User: A lysine on the target, a molybdopterin biosynthesis enzyme from Corynebacterium, sits where a minibinder's N-terminus and helices converge.

Target: MLTTPARYTGAVIVASDRVYEKQRDNISGDLAAHLLSHHDVHVSRTEVIPEGQEPLRQLLKACVDDGIDVIAVVGSTGVGVGNYTPEISAELIDARLYGLETQVLLEGLKNSPKAGLCRGIIGLTQHGGGSLIINSASSKGGVKDTLGVVLPLLGDIF

Starting binder: DYDLPDFKNYEEATEYAIENRDEILKQLGFKPVTEEQVKKLRELVEKNKEIFEKLTNSELRSFFVLSLIDEDKDFEKIFKNKFLN

Predicted complex (target, then binder):
Amino acid sequence: MLTTPARYTGAVIVASDRVYEKQRDNISGDLAAHLLSHHDVHVSRTEVIPEGQEPLRQLLKACVDDGIDVIAVVGSTGVGVGNYTPEISAELIDARLYGLETQVLLEGLKNSPKAGLCRGIIGLTQHGGGSLIINSASSKGGVKDTLGVVLPLLGDIF
Amino acid sequence: DYDLPDFKNYEEATEYAIENRDEILKQLGFKPVTEEQVKKLRELVEKNKEIFEKLTNSELRSFFVLSLIDEDKDFEKIFKNKFLN
């Protein structure tokens, strides 16, 4: 039986020890999924994982191998121990979208100088296709700024 | 980042979200919620009180934050997506 499918499939990965250990609500992850749904992305996976390289590497690669179109990775974008979201994403990104990264930073700086601490990256796993990987800082404002810049452009990116 | 407290029940969560809406929205840079939208949010909660009575604090916080910050302020859609599939 067919439903009316969204144009894209999506995943939200939250890389945060505090959320994983239930010391903090996953509101930023919920916001990311909500924003994706507003941009014709059906979120088929939502996951909360601990910080660090290996949990993210395994999950992100699985999402890309499964052909998920839009993958939002929330958190672990700072300089703290275990913050490797940009490095792991870079292992998979082939065509990096530096302009969008800059645009996200500029938007974030309107609200907080802390936006400059985010090391997140954005790009496609293949030129002309693959998966779009989007890194976001863990805050609700960071998710809003990041996805607010990127998601309206999905049709142009794909 | 802005965190909401624990609530004794859904009524307290509703009142808190409404009373503190300006602070929540200001810190995140989202559009304000009008008094008519507040009325619609209260009506949605009242209409679905059996579901709201069963929600955890985490679910209440997520629902109210998303409802306040949603650009379209389509509370029915948020409620349906989170709790009714």
């Amino acid at each position: 039986m067919l439903t009316t499918p969204a144009r894209y499939t999506g995943a939200v990965i939250v890389a945060s020890d505090r959320v994983y250990e239930k010391q903090r609500d996953n509101i930023s992850g919920d916001l990311a999924a909500h924003l994706l749904s507003h941009h014709d992305v059906h979120v088929s996976r939502t996951e909360v994982i601990p910080e660090g390289q290996e949990p993210l590497r395994q999950l992100l690669k699985a999402c890309v191998d499964d052909g998920i179109d839009v993958i939002a990775v929330v958190g672990s974008t700072g300089v703290g121990v275990g913050n490797y979201t940009p490095e792991i994403s870079a292992e998979l990104i082939d065509a990096r979208l530096y302009g969008l990264e800059t645009q996200v930073l500029l938007e974030g700086l309107k609200n907080s100088p802390k936006a400059g601490l985010c090391r997140g990256i954005i790009g496609l796993t293949q030129h002309g296709g693959g998966s779009l990987i989007i890194n976001s800082a863990s805050s609700k404002g960071g998710v809003k700024d990041t996805l607010g810049v990127v998601l309206p452009l999905l049709g142009d990116i794909f | 980042d802005y965190d909401l407290p624990d609530f004794k029940n859904y009524e307290e969560a509703t009142e808190y979200a409404i009373e503190n809406r300006d602070e929540i929205l200001k810190q995140l840079g989202f559009k304000p919620v009008t008094e008519e939208q507040v009325k619609k949010l209260r009506e949605l909660v009242e209409k679905n009180k059996e579901i709201f009575e069963k929600l955890t604090n985490s679910e209440l916080r997520s629902f109210f934050v998303l409802s306040l910050i949603d650009e379209d302020k389509d509370f029915e859609k948020i409620f349906k997506n989170k709790f009714l599939n």

What surrounds that lysine?

Model: It is the target's K140, near S139 and K144. The site also includes the target's charged R24, D25 and D30, nonpolar I27, L31 and L35, and histidines H34 and H38. All structures and outcomes here are computed predictions, not assay measurements.

User: Binder D1 touches target S139 and holds K140 by a salt bridge and a backbone hydrogen bond, while binder L66 rests on target D30 and L31. Will the target be bound less tightly after D1->W + L66->Y?

Model: Yes, far less tightly, by prediction. No reliable bound arrangement emerges. Lost charge or aromatic crowding could be responsible.

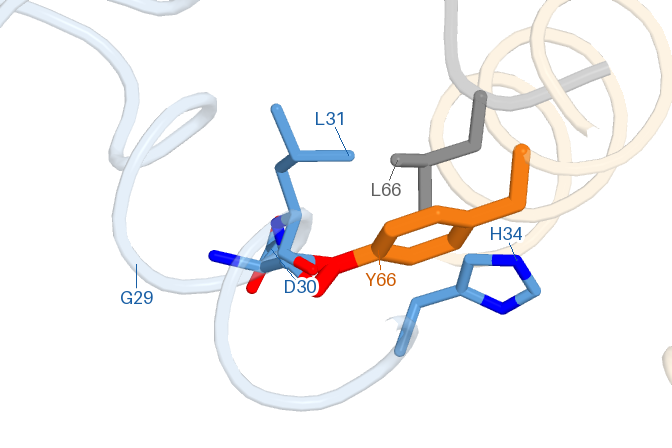
L66->Y near target D30, L31 and H34, with the old side chain gray, the new one orange and target residues blue. Only one of the repeated predictions is pictured each time, with dashes for its possible hydrogen bonds; the text counts only contacts that most of the models share.

User: Binder F30 lies against target K144. Assume D1->Y + F30->L were introduced. Is binding predicted to drop?

Model: Yes, it is. L30 still meets target K144, but Y1 keeps only S139. Losing the grip on K140 may be the cost, though the swaps aren't separated.

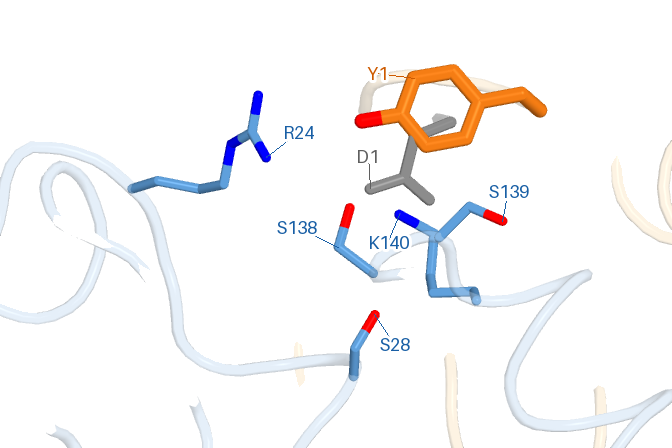
D1->Y near target R24, S139 and K140.

User: Binder D3 pairs with target R24, and binder V65 touches target I27 and K140. Is D3->Q + V65->I likely to be harmful?

Model: No, likely neutral, and the working design stays. I65 keeps valine's contacts and Q3 only grazes target R24 and D25, suggesting that salt bridge is dispensable.

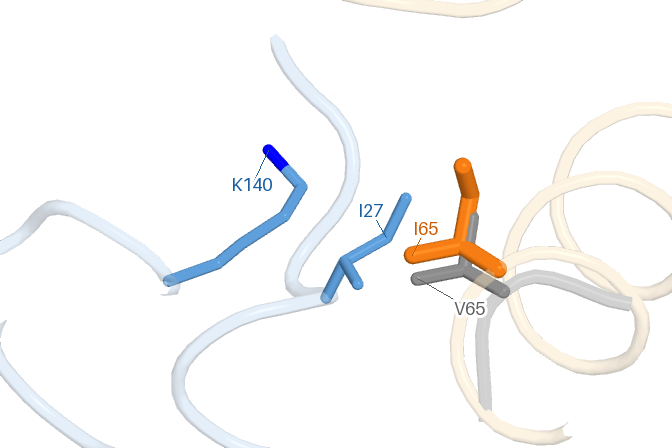
V65->I beside target I27 and K140.

User: Will F30->W + L66->K, at the binder's contacts with target K144, D30 and L31, loosen binding?

Model: Yes, sharply, in the model, which finds no convincing complex. Lysine may suit target L31 poorly, or tryptophan may be too large.

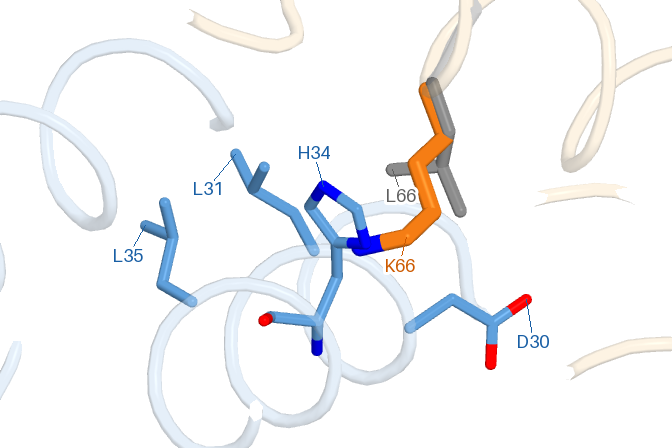
L66->K near target D30, L31, H34 and L35.

User: Binder Y2 hydrogen-bonds through its backbone to target K140, D3 pairs with target R24, and K77 brushes target H38. Assume Y2->W + D3->E + K77->L. Is binding predicted to drop?

Model: No, it's predicted to stay level, so none is kept. The backbone bond and salt bridge survive, as expected when glutamate preserves the charge, and L77 makes no lasting contact.

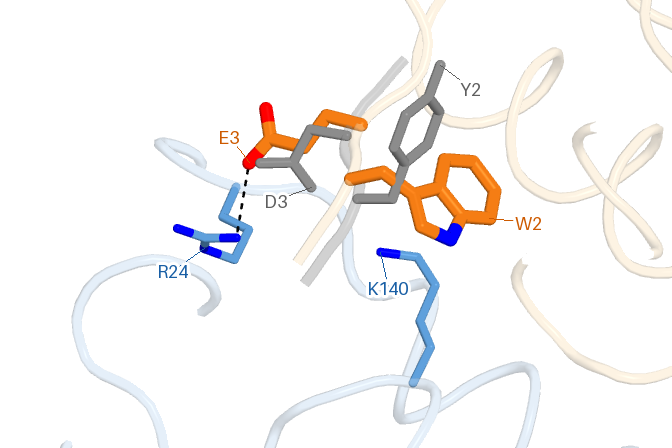
D3->E and Y2->W beside target R24 and K140.

User: Binder R61 forms a salt bridge with target D25, V65 touches target I27 and K140, and I69 touches target L31. Is R61->M + V65->L + I69->F likely to hurt?

Model: Yes, likely very harmful. The mutant has no dependable placement. It removes a charge and enlarges nonpolar side chains, and either could matter.

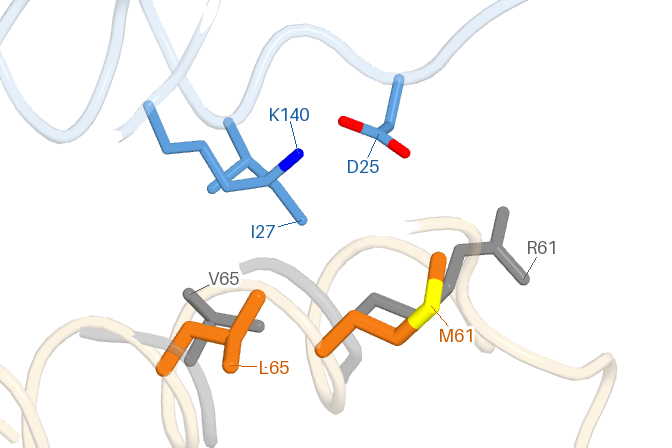
V65->L and R61->M near target D25, I27 and K140.

User: Binder Y2 has its backbone bond to target K140, and binder D72 skims target H38. Will binding be looser after Y2->F + D72->I?

Model: No, it's predicted to be tighter, and this becomes the working design. F2 keeps the bond and also leans on target K140, while I72 settles against target H38. Binder D74 gains a hydrogen bond to that histidine, though the D3 salt bridge goes. Added nonpolar contact plausibly helps, but neither swap can take sole credit.

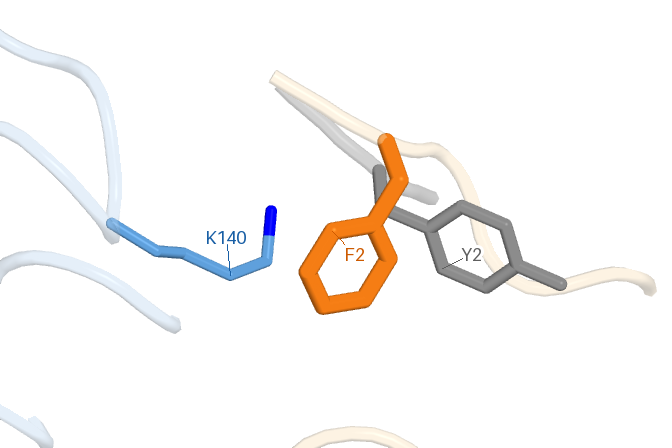
Y2->F beside target K140.

User: Binder D1 holds target S139 and K140, L66 now touches target D30, L31 and H34, and D74 bonds to target H38. Assume D1->S + L66->K + D74->S. Is a drop predicted?

Model: Yes, a steep one, with no trustworthy complex. Both mutants carrying K66 fare this way, which casts suspicion on it without isolating it.

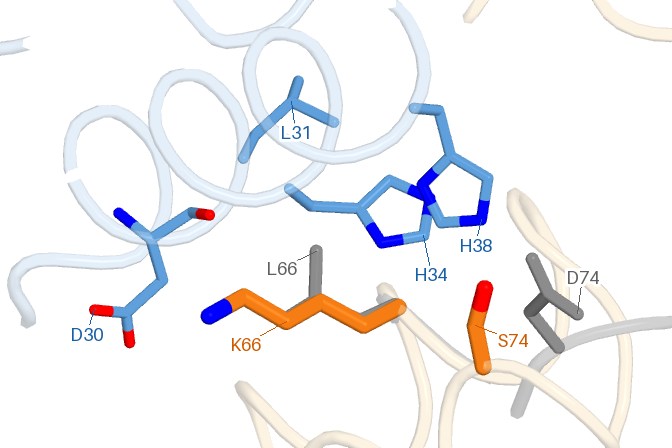
L66->K and D74->S near target D30, L31, H34 and H38.

User: Binder F30 touches target K144, while binder S62 and K82 hold target D30 by a hydrogen bond and a salt bridge. Is F30->I + S62->G + K82->Q likely to be harmful?

Model: Yes, likely severely so, and the binder finds no settled position. Stripping the aspartate of these partners is a plausible cause, and glycine may also weaken the helix.

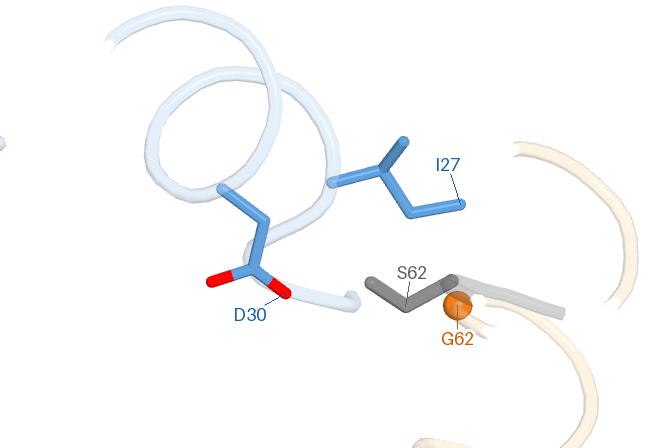
S62->G near target I27 and D30.

User: Binder L28, in the first helix, rests on target K140. Will the target be held less tightly after L28->I?

Model: No, more tightly, by prediction, and I28 joins the working design. It touches both target K140 and K144. Its earlier branch point probably fits better against the lysines' hydrocarbon stems.

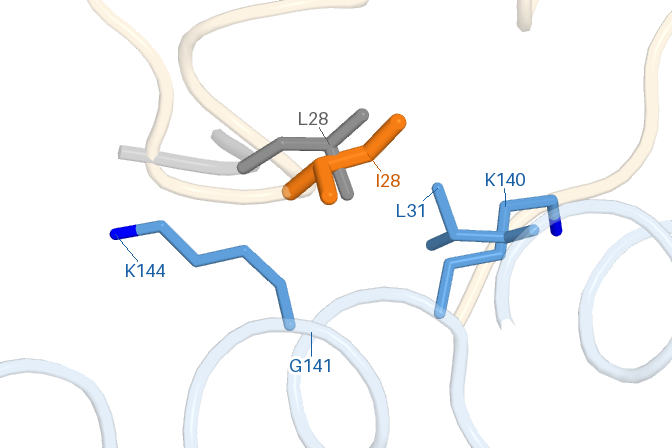
L28->I among target L31, K140, G141 and K144.

User: Binder R61 still pairs with target D25. Assume R61->M alone. Is binding predicted to fall?

Model: Yes, a long way. M61 touches target I27 instead, and binder S58 also loses its hydrogen bond to target D25. Nonpolar contact apparently cannot replace that polar network.

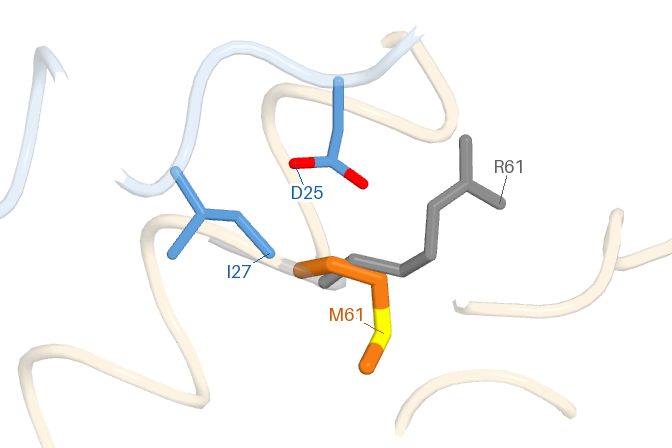
R61->M near target D25 and I27.

User: Binder V65 touches target I27, while binder E11 and L84 have no lasting target contact. Is E11->K + V65->L + L84->G likely to hurt?

Model: Yes, likely harmful. L65 still meets target I27, and binder D3 and F30 gain contacts, but I28 loses target K144. Leucine may shift the fit, though the other swaps could affect the fold.

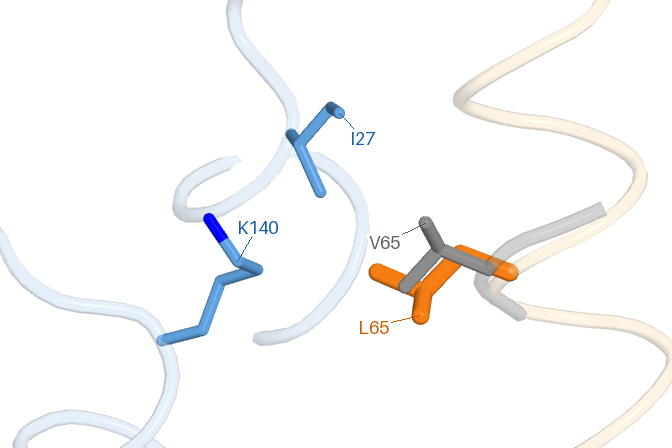
V65->L beside target I27 and K140.

User: Binder I28 touches target K140 and K144, L66 touches target D30, L31 and H34, and D74 touches target H38. Will I28->L + L66->Q + D74->W weaken binding?

Model: Yes, greatly, in the model, leaving no credible complex. It undoes the favorable I28 and puts a polar group by target L31, so several causes are possible.

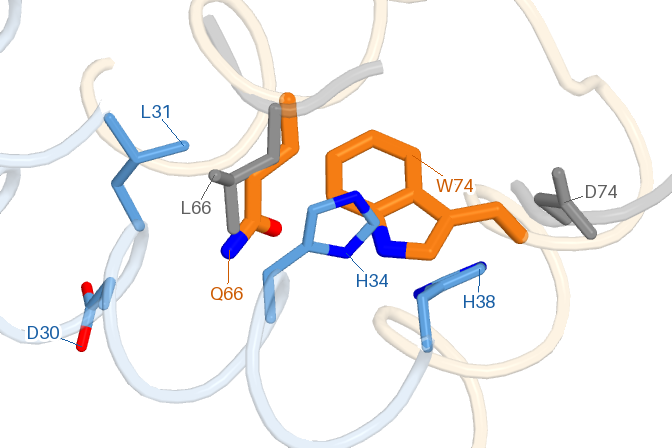
L66->Q and D74->W near target D30, L31, H34 and H38.

User: Binder V65 sits on target I27, and binder N81 has no stable contact. Assume V65->L + N81->M. Is binding predicted to drop?

Model: Yes, heavily. L65 touches target I27 and K140, and M81 reaches target H34, but binder D70 loses a hydrogen bond to target H38. I28 again loses target K144, hinting that L65 disturbs the neighboring fit.

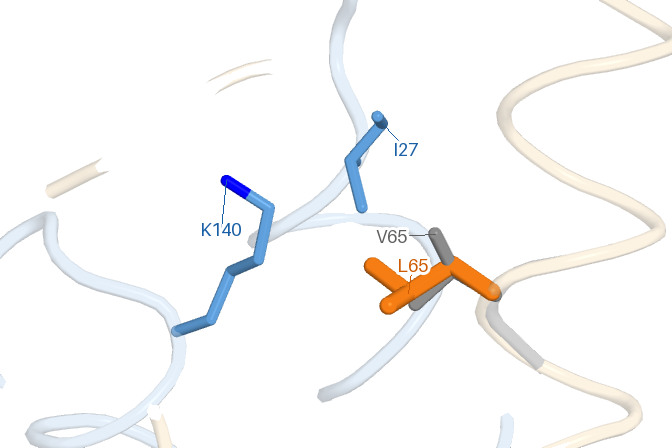
V65->L next to target I27 and K140.

User: Binder Q37, L68 and F75 make no sustained target contact. Is Q37->D + L68->M + F75->Y likely to be harmful?

Model: No, likely beneficial, and the working design takes them all. The new residues stay off the target too, so their contacts don't explain it. Elsewhere, binder F30 gains target L31 and I72 gains H34, while binder L66 and D70 lose H34. The effect may be indirect.

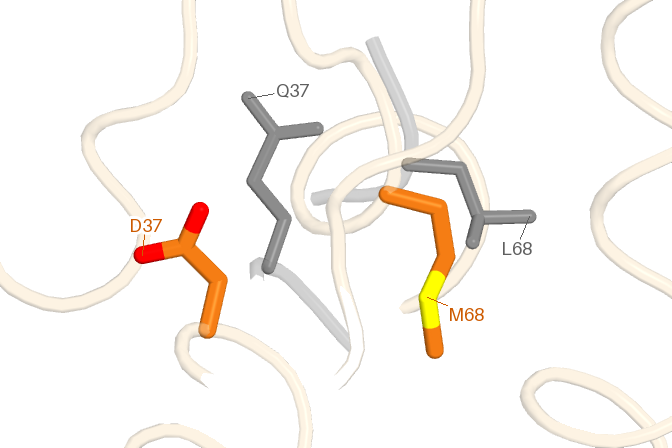
Q37->D and L68->M, with no target residue close enough to draw.

User: Which design comes out best?

Model: The one carrying Y2->F + L28->I + Q37->D + L68->M + D72->I + F75->Y, predicted to bind far better than the start, with a confidently modelled interface.

Final binder: DFDLPDFKNYEEATEYAIENRDEILKQIGFKPVTEEDVKKLRELVEKNKEIFEKLTNSELRSFFVLSMIDEIKDYEKIFKNKFLN

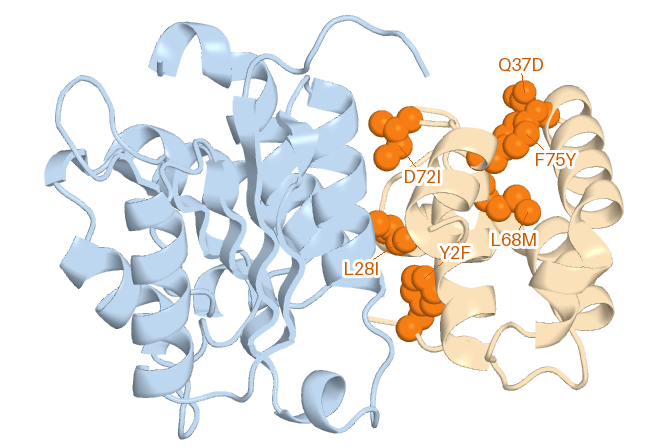
The whole final complex, with the target pale blue, the binder pale orange and changed side chains as orange spheres.

User: What does this target want from a binder?

Model: The predictions favor polar partners for the target's aspartates: binder R61 and S58 for D25, and binder S62 and K82 for D30. Around target K140 and K144, they favor an acid at binder position 1 and nonpolar F2, I28 and F30. Binder V65 covers target I27, L66 covers target L31, and I72 lies across target H34, L35 and H38, with I78 also on H34. Binder position 3 seems tolerant.

The clearest single-swap lessons are isoleucine over leucine at 28 and arginine over methionine at 61. The predictions also discourage leucine at 65, polar or aromatic residues at 66, and removing the acid at 1 or the partners of target D30, though that evidence comes only from combined swaps.